Designing a minibinder against a Micromonosporaceae thioesterase domain-containing protein

A tyrosine sits on a loop of the target, with tryptophans close by on either side. Together they offer an aromatic surface, next to strands that carry charged side chains. The target is a thioesterase domain-containing protein from Micromonosporaceae, possibly just one domain of it, and the binder is a helical minibinder of 91 residues. Every structure here is a computed model, and every binding outcome is predicted from those models, not measured.

Target sequence: MTPRAGELLEISRTASVQFVRPIMFRVIRTLDWTTYDGWAWLEGYELDAAGDAIARRTVFVQPAGLRRLSPTSPPAHQRTRRRTGTA

Starting binder: GYKEVIKKGIRLVDEAEELVKKGEMRQAASTLGYLYELLYQKKKAMIKAGEDAEPLKKIEKLVMYDILGKKEKEKVLKGIEKVKKALKELQ

That tyrosine is target Y36, and binder M25, A29, I67, L68 and V76 gather around it. The binder's second helix runs past target Q18, F19 and R57, while its third meets target W33 and W41. The binder has a Y36 of its own, which lies against target W41. Each mutant is built on and compared with the baseline, the best design so far.

What does Y40N do in the binder's second helix?

Result: Predicted binding is reduced. Binder Y40 rests against target R57, and the asparagine mutant cannot be placed reliably on the target. An aromatic ring offers arginine a broad face, which a short amide probably cannot supply.

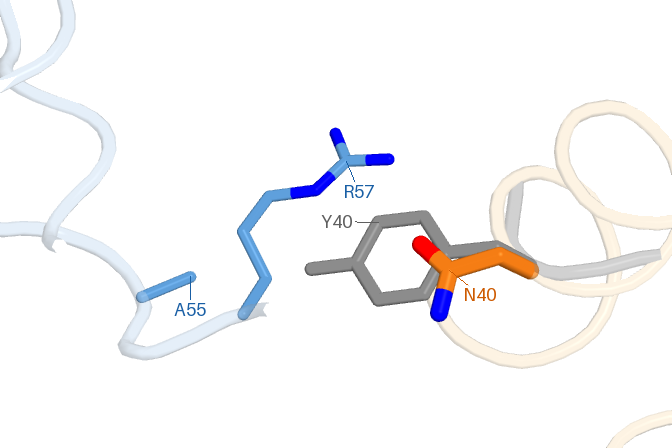
Binder Y40N overlaid on the baseline pose near target A55 and R57, with the old side chain gray, the new one orange and target residues blue. Throughout, dashed lines are the polar contacts of just the one model drawn; some don't hold up in repeat predictions, and the text doesn't count them.

How does A29F/G33A, which enlarges two small residues on that helix, fare?

Result: The mutant is predicted to bind more weakly. Binder A29 nestles against target Y36 and W39, and the backbone of G33 hydrogen-bonds to target Q18. Extra bulk may crowd this close approach, but the new pose is uncertain and neither substitution is tested alone.

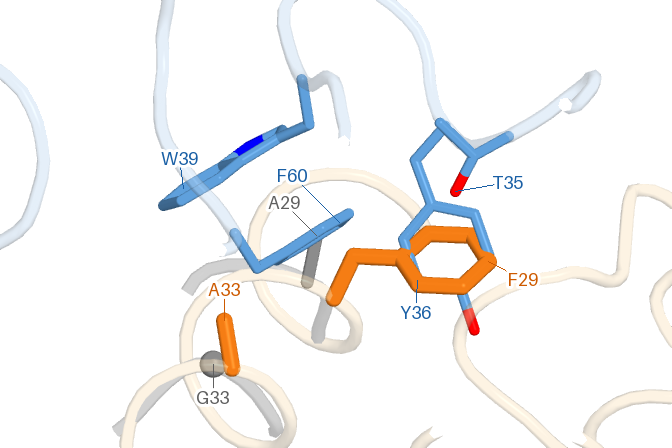
Binder A29F/G33A on the baseline pose, with target T35, Y36, W39 and F60.

What about changing the helix's charge with E37Q/Y40K?

Result: Predicted affinity is lower. Binder E37 forms a salt bridge with target R57, the arginine that Y40 also touches. Removing an acid and adding a base there could turn attraction into repulsion, though the model offers no dependable arrangement to check.

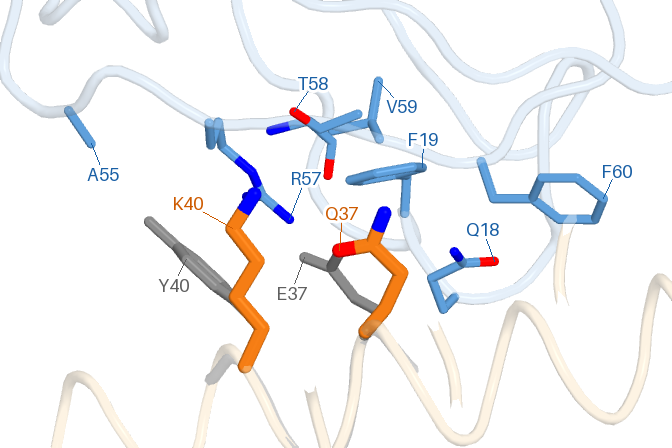
Binder E37Q/Y40K on the baseline pose, with target residues including Q18, F19 and R57.

How does K70I, in the loop after the binder's third helix, compare?

Result: It is predicted to bind worse. Binder K70 only grazes target T34, T35 and Y36, yet the mutant has no well-defined placement. Such light contacts do not explain the loss.

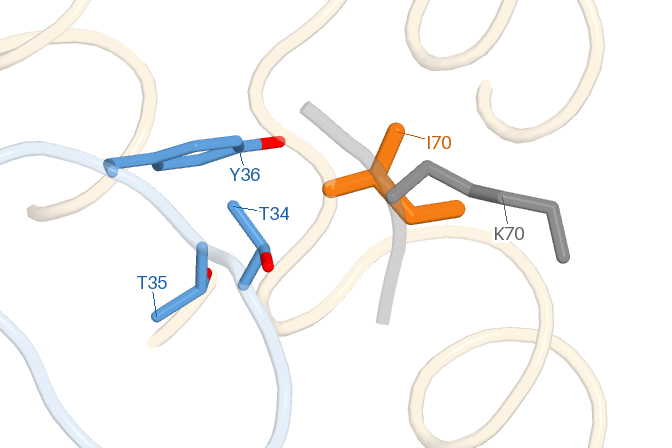
Binder K70I on the baseline pose, beside target T34, T35 and Y36.

What happens when E37D shortens the acid?

Result: Predicted binding is reduced. Binder E37 touches target Q18 and F19 as well as pairing with R57, and the aspartate version yields no trustworthy complex. The charge is the same, which suggests that reach matters too.

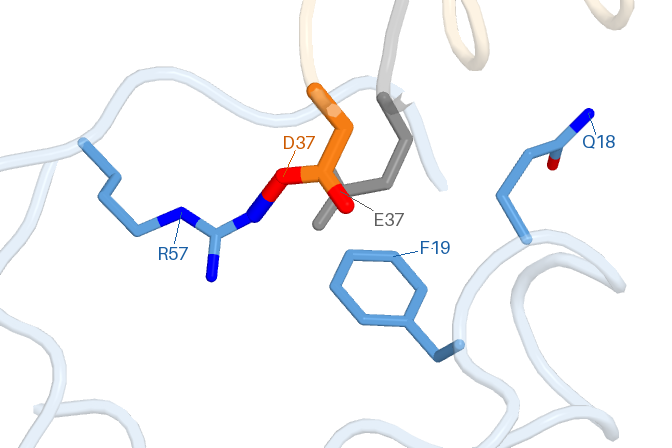
Binder E37D with target Q18, F19 and R57.

What comes of E37Q/G69H?

Result: The pair lowers predicted affinity. Glutamine keeps the length of binder E37 but lacks the charge for a salt bridge to target R57. Histidine adds bulk where binder G69 skims target W33, T34 and W41. The pose is unresolved, and either change could be responsible.

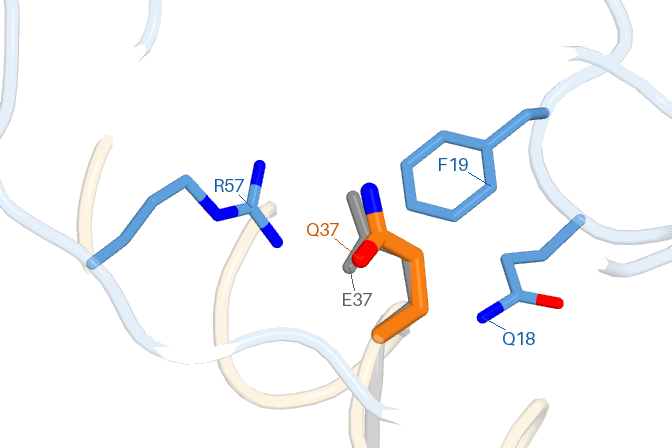
Binder E37Q on the baseline pose, near target Q18, F19 and R57.

What does K44R, one base for another in the second helix, do?

Result: Predicted binding is improved. Binder K44 has no consistent partner, whereas R44 forms a salt bridge with target E46. Arginine's longer reach and broad charged tip plausibly suit that acid. Binder L32 also gains contact with target Y36, and K44R joins the baseline.

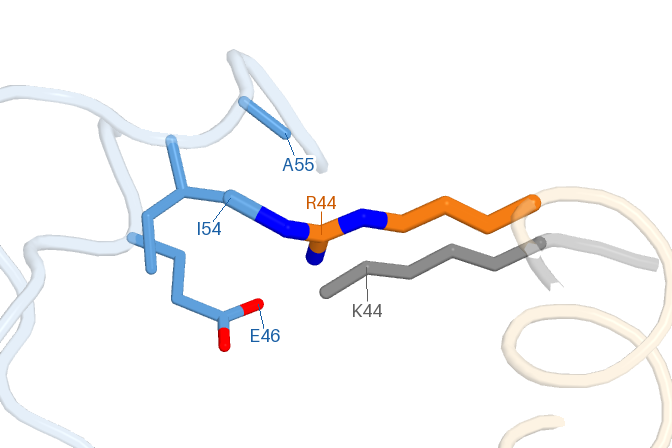
Binder K44R with target E46, I54 and A55.

How do the phenylalanines of Y40F/L68F fare?

Result: This mutant is predicted to bind worse. In the baseline, binder L68 sits among target Y36, W41 and F60 and makes backbone hydrogen bonds to T35 and W41. The mutant docks differently, with F68 touching only target Y36, and F40 leaving target R57 for W33 and W41. The two effects cannot be separated.

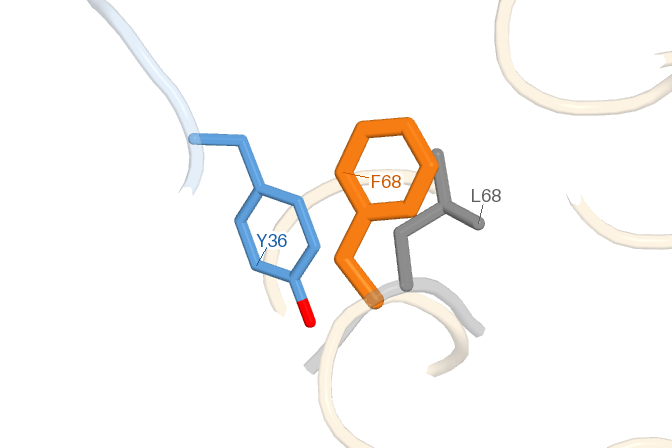
Binder L68F beside target Y36, with the old binder laid onto the new pose.

And L68Y by itself?

Result: Predicted affinity is much lower, and no clear binding arrangement emerges. The space that binder L68 fills among the target's aromatic rings appears to suit a branched aliphatic side chain better than a larger, rigid ring, a reading that also fits the mutant containing L68F.

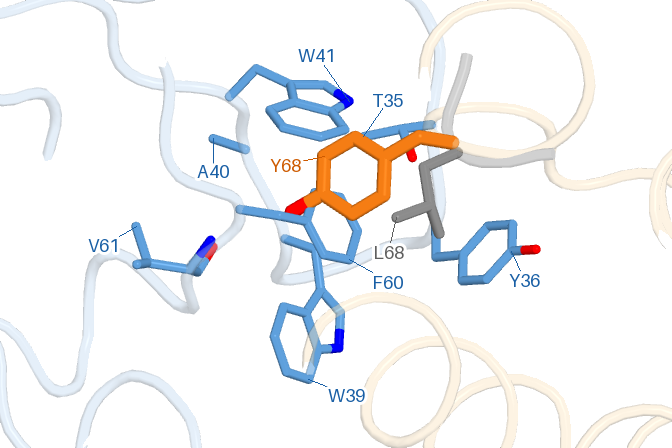
Binder L68Y on the baseline pose, among target residues including Y36, W41 and F60.

What is the effect of Y36Q/K71M?

Result: Predicted binding is sharply reduced. Binder Y36 leans on target W41, while binder K71, in this baseline, touches target T34 and T35 and pairs with D37. The mutant gives up both a ring and a charge and cannot be positioned with confidence, so the cost of each is unknown.

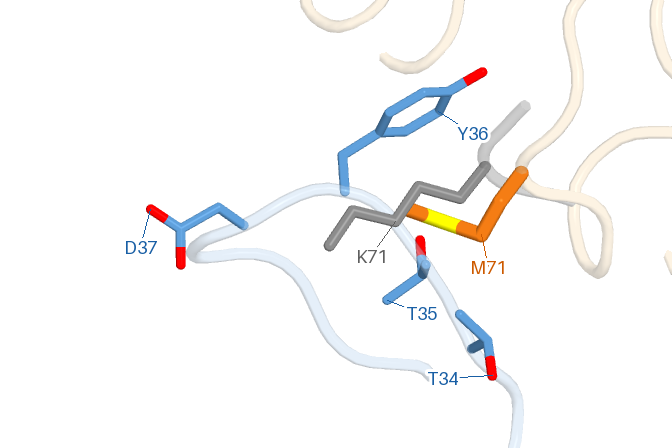
Binder K71M with target T34, T35, Y36 and D37.

Where does R44K/M64G land?

Result: It is predicted to bind far more weakly, with no settled pose. R44K removes the arginine that pairs with target E46, and M64G strips away a side chain lying across target W33, W41 and T58. Glycine may also loosen the third helix, though M64G is not tested alone.

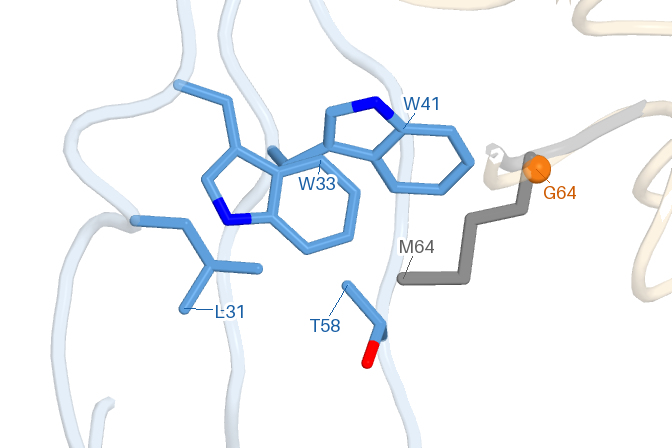
Binder M64G on the baseline pose, with target L31, W33, W41 and T58.

What does A29P do early in the second helix?

Result: Predicted affinity is much higher. Binder P29 touches target Y36 and W39, just as alanine does. Binder K70 gains a backbone hydrogen bond to target Y36, while L32 loses its contact with that tyrosine and L68 its backbone bond to target W41. Proline is often tolerated near the start of a helix and sits well against aromatic faces, which may explain a gain that the contacts alone do not. A29P is carried forward.

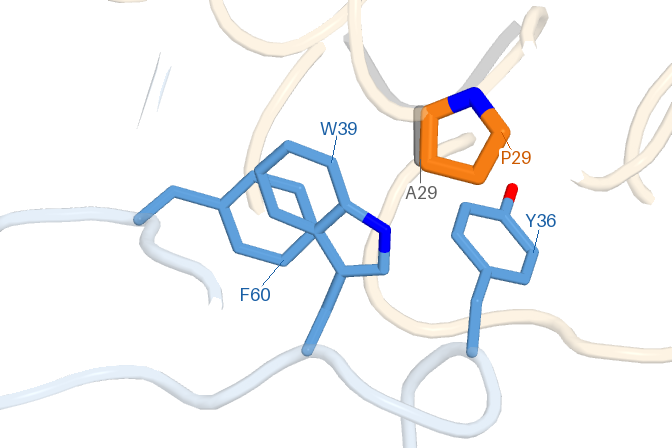
Binder A29P with target Y36, W39 and F60.

How does the hydrophobic substitution E37I compare?

Result: The mutant is predicted to bind far worse. Isoleucine might seem a reasonable neighbor for target F19, but it cannot replace the salt bridge from binder E37 to target R57. That is the likely cost, although the modeled placement is unreliable.

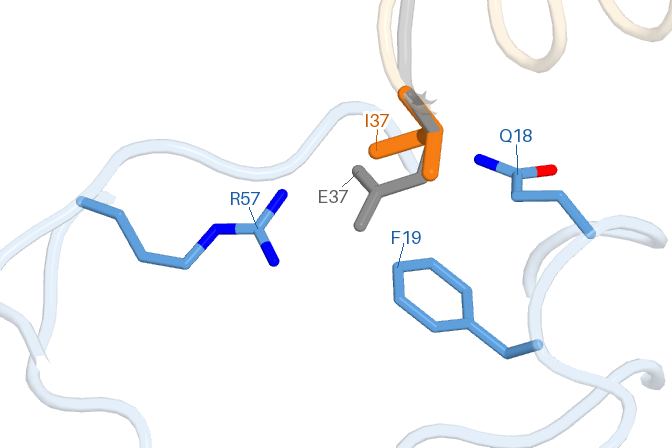
Binder E37I on the baseline pose, near target Q18, F19 and R57.

What does K70I do on the current baseline?

Result: Predicted binding is greatly reduced, and the pose is again uncertain. Binder K70 now hydrogen-bonds to target Y36 through its backbone. Isoleucine has the same backbone atoms, so any effect on that bond would be indirect, perhaps through the loop's preferred shape.

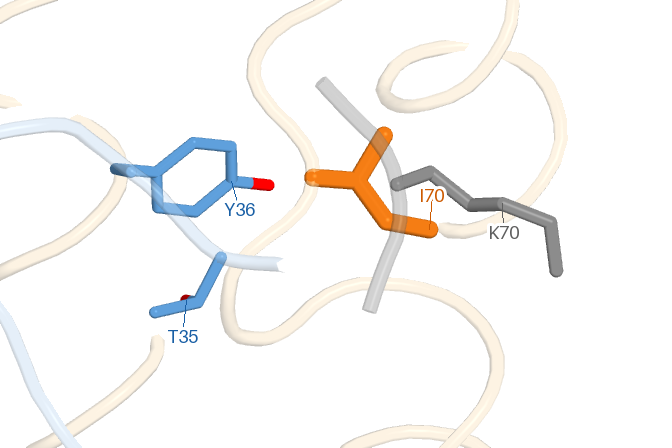
Binder K70I on the baseline pose, beside target T35 and Y36.

What about leucine in place of the acid, E37L?

Result: Predicted affinity falls steeply. The binder shifts, and L37 meets target W41 and T58 instead of Q18, F19 and R57. Binder M25 loses touch with target Y36, and the baseline's hydrogen bonds from binder G33 to target Q18 and binder Y36 to target T58 disappear. Glutamate seems to help hold the helix in register.

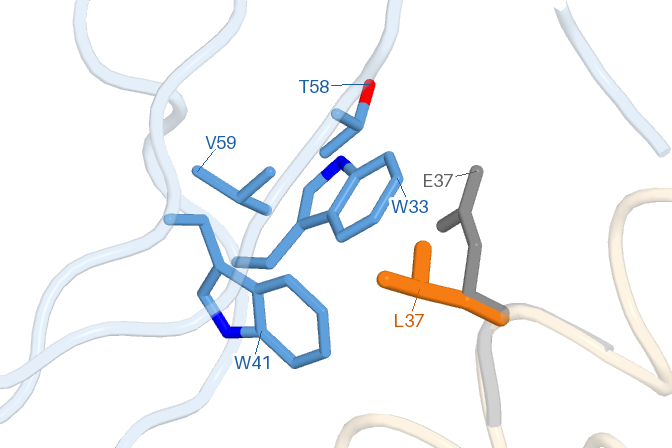
Binder E37L with target W33, W41, T58 and V59, the old binder laid onto the new pose.

How does S30Q/Y65F, spanning the second and third helices, fare?

Result: It is predicted to bind more tightly. Binder Q30 keeps serine's contact with target W39 and also reaches V17, touching it and hydrogen-bonding to its backbone. Binder F65 stays against target W33, and K71 gains a hydrogen bond to the backbone of target T35. Glutamine's reach is a plausible reason, but neither substitution is isolated. Both enter the baseline.

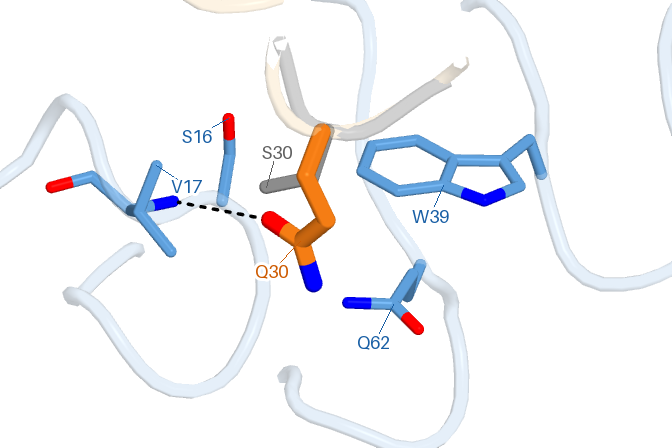
Binder S30Q with target S16, V17, W39 and Q62.

What happens with M64Q, a polar side chain of similar length?

Result: Predicted binding is reduced. Binder M64 contacts target W33 and W41, but Q64 retains only W41, and binder K71 loses its hydrogen bond to target T35. Flexible, nonpolar methionine probably covers the tryptophans better than an amide can.

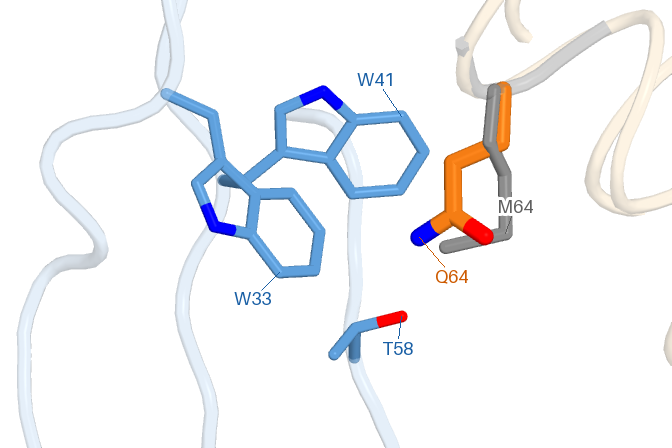
Binder M64Q with target W33, W41 and T58.

What follows from Y40E/G69L?

Result: The mutant is predicted to bind much more weakly. Despite its complementary charge, binder E40 hardly reaches target R57. Binder L69 picks up target W33 as F65 loses it, and binder Y34 gains target V17. Hydrogen bonds from binder Y36 to target T58 and binder K70 to target Y36 are lost. The missing ring, the added bulk or both may be responsible.

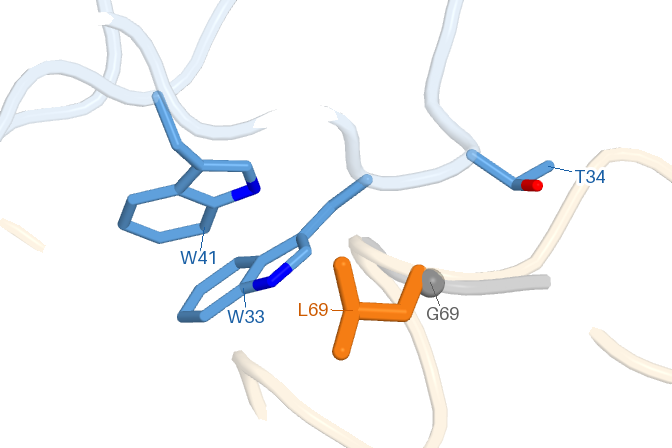
Binder G69L with target W33, T34 and W41.

What does Y40K do alone?

Result: Predicted affinity is far lower, and the model finds no convincing complex. Lysine replaces the ring lying against target R57 with a like charge. Repulsion may contribute, while the decline with neutral asparagine suggests that tyrosine's shape matters as well.

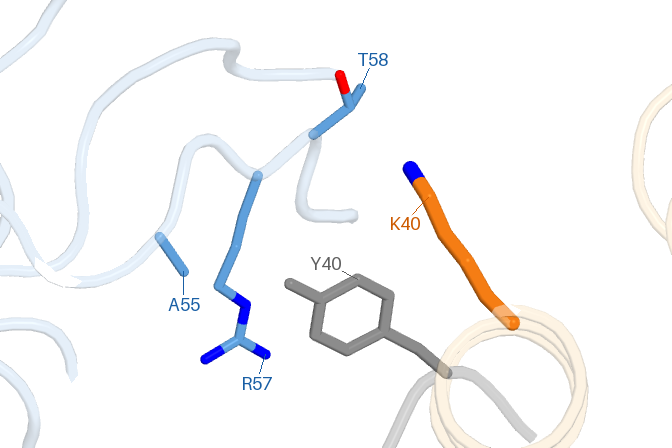
Binder Y40K with target A55, R57 and T58.

The best design of the series is A29P/S30Q/K44R/Y65F, which is predicted to bind far better than the start and has a confidently modeled interface.

Final binder: GYKEVIKKGIRLVDEAEELVKKGEMRQAPQTLGYLYELLYQKKRAMIKAGEDAEPLKKIEKLVMFDILGKKEKEKVLKGIEKVKKALKELQ

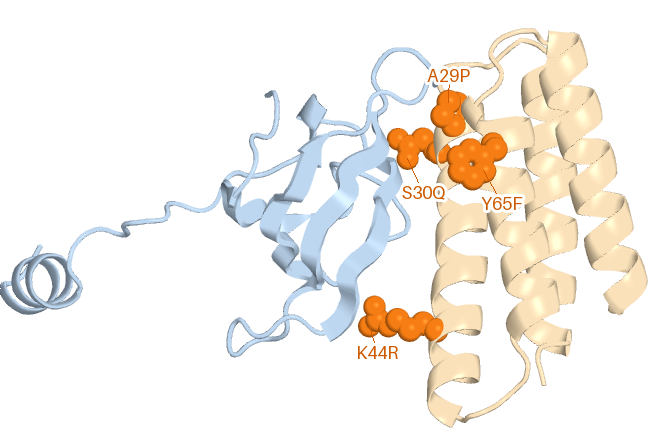
The final complex, with the target pale blue, the binder pale orange and the side chains that differ from the start as orange spheres.

On the target's aromatic surface, the predictions favor close-fitting, mostly nonpolar partners: binder P29 against target Y36 and W39, binder L68 among target Y36, W41 and F60, and binder M64 and an aromatic residue at 65 against target W33. The binder's own Y36 adds a ring against target W41 and hydrogen bonding to T58. Binder I67, L68 and K70 hold the loop around target Y36 through backbone hydrogen bonds, and Q30, favored together with F65, reaches the backbone of target V17.

For the target's charged residues, the predictions favor long side chains of opposite charge: binder E37 for target R57, binder R44 for target E46 and, less directly tested, binder K71 for target D37. Target R57 is also best served by a tyrosine at binder position 40. The changes they disfavor in the binder are a shorter or uncharged residue at 37, a small or positive one at 40, a ring at 68, glutamine or probably glycine at 64, and isoleucine at 70.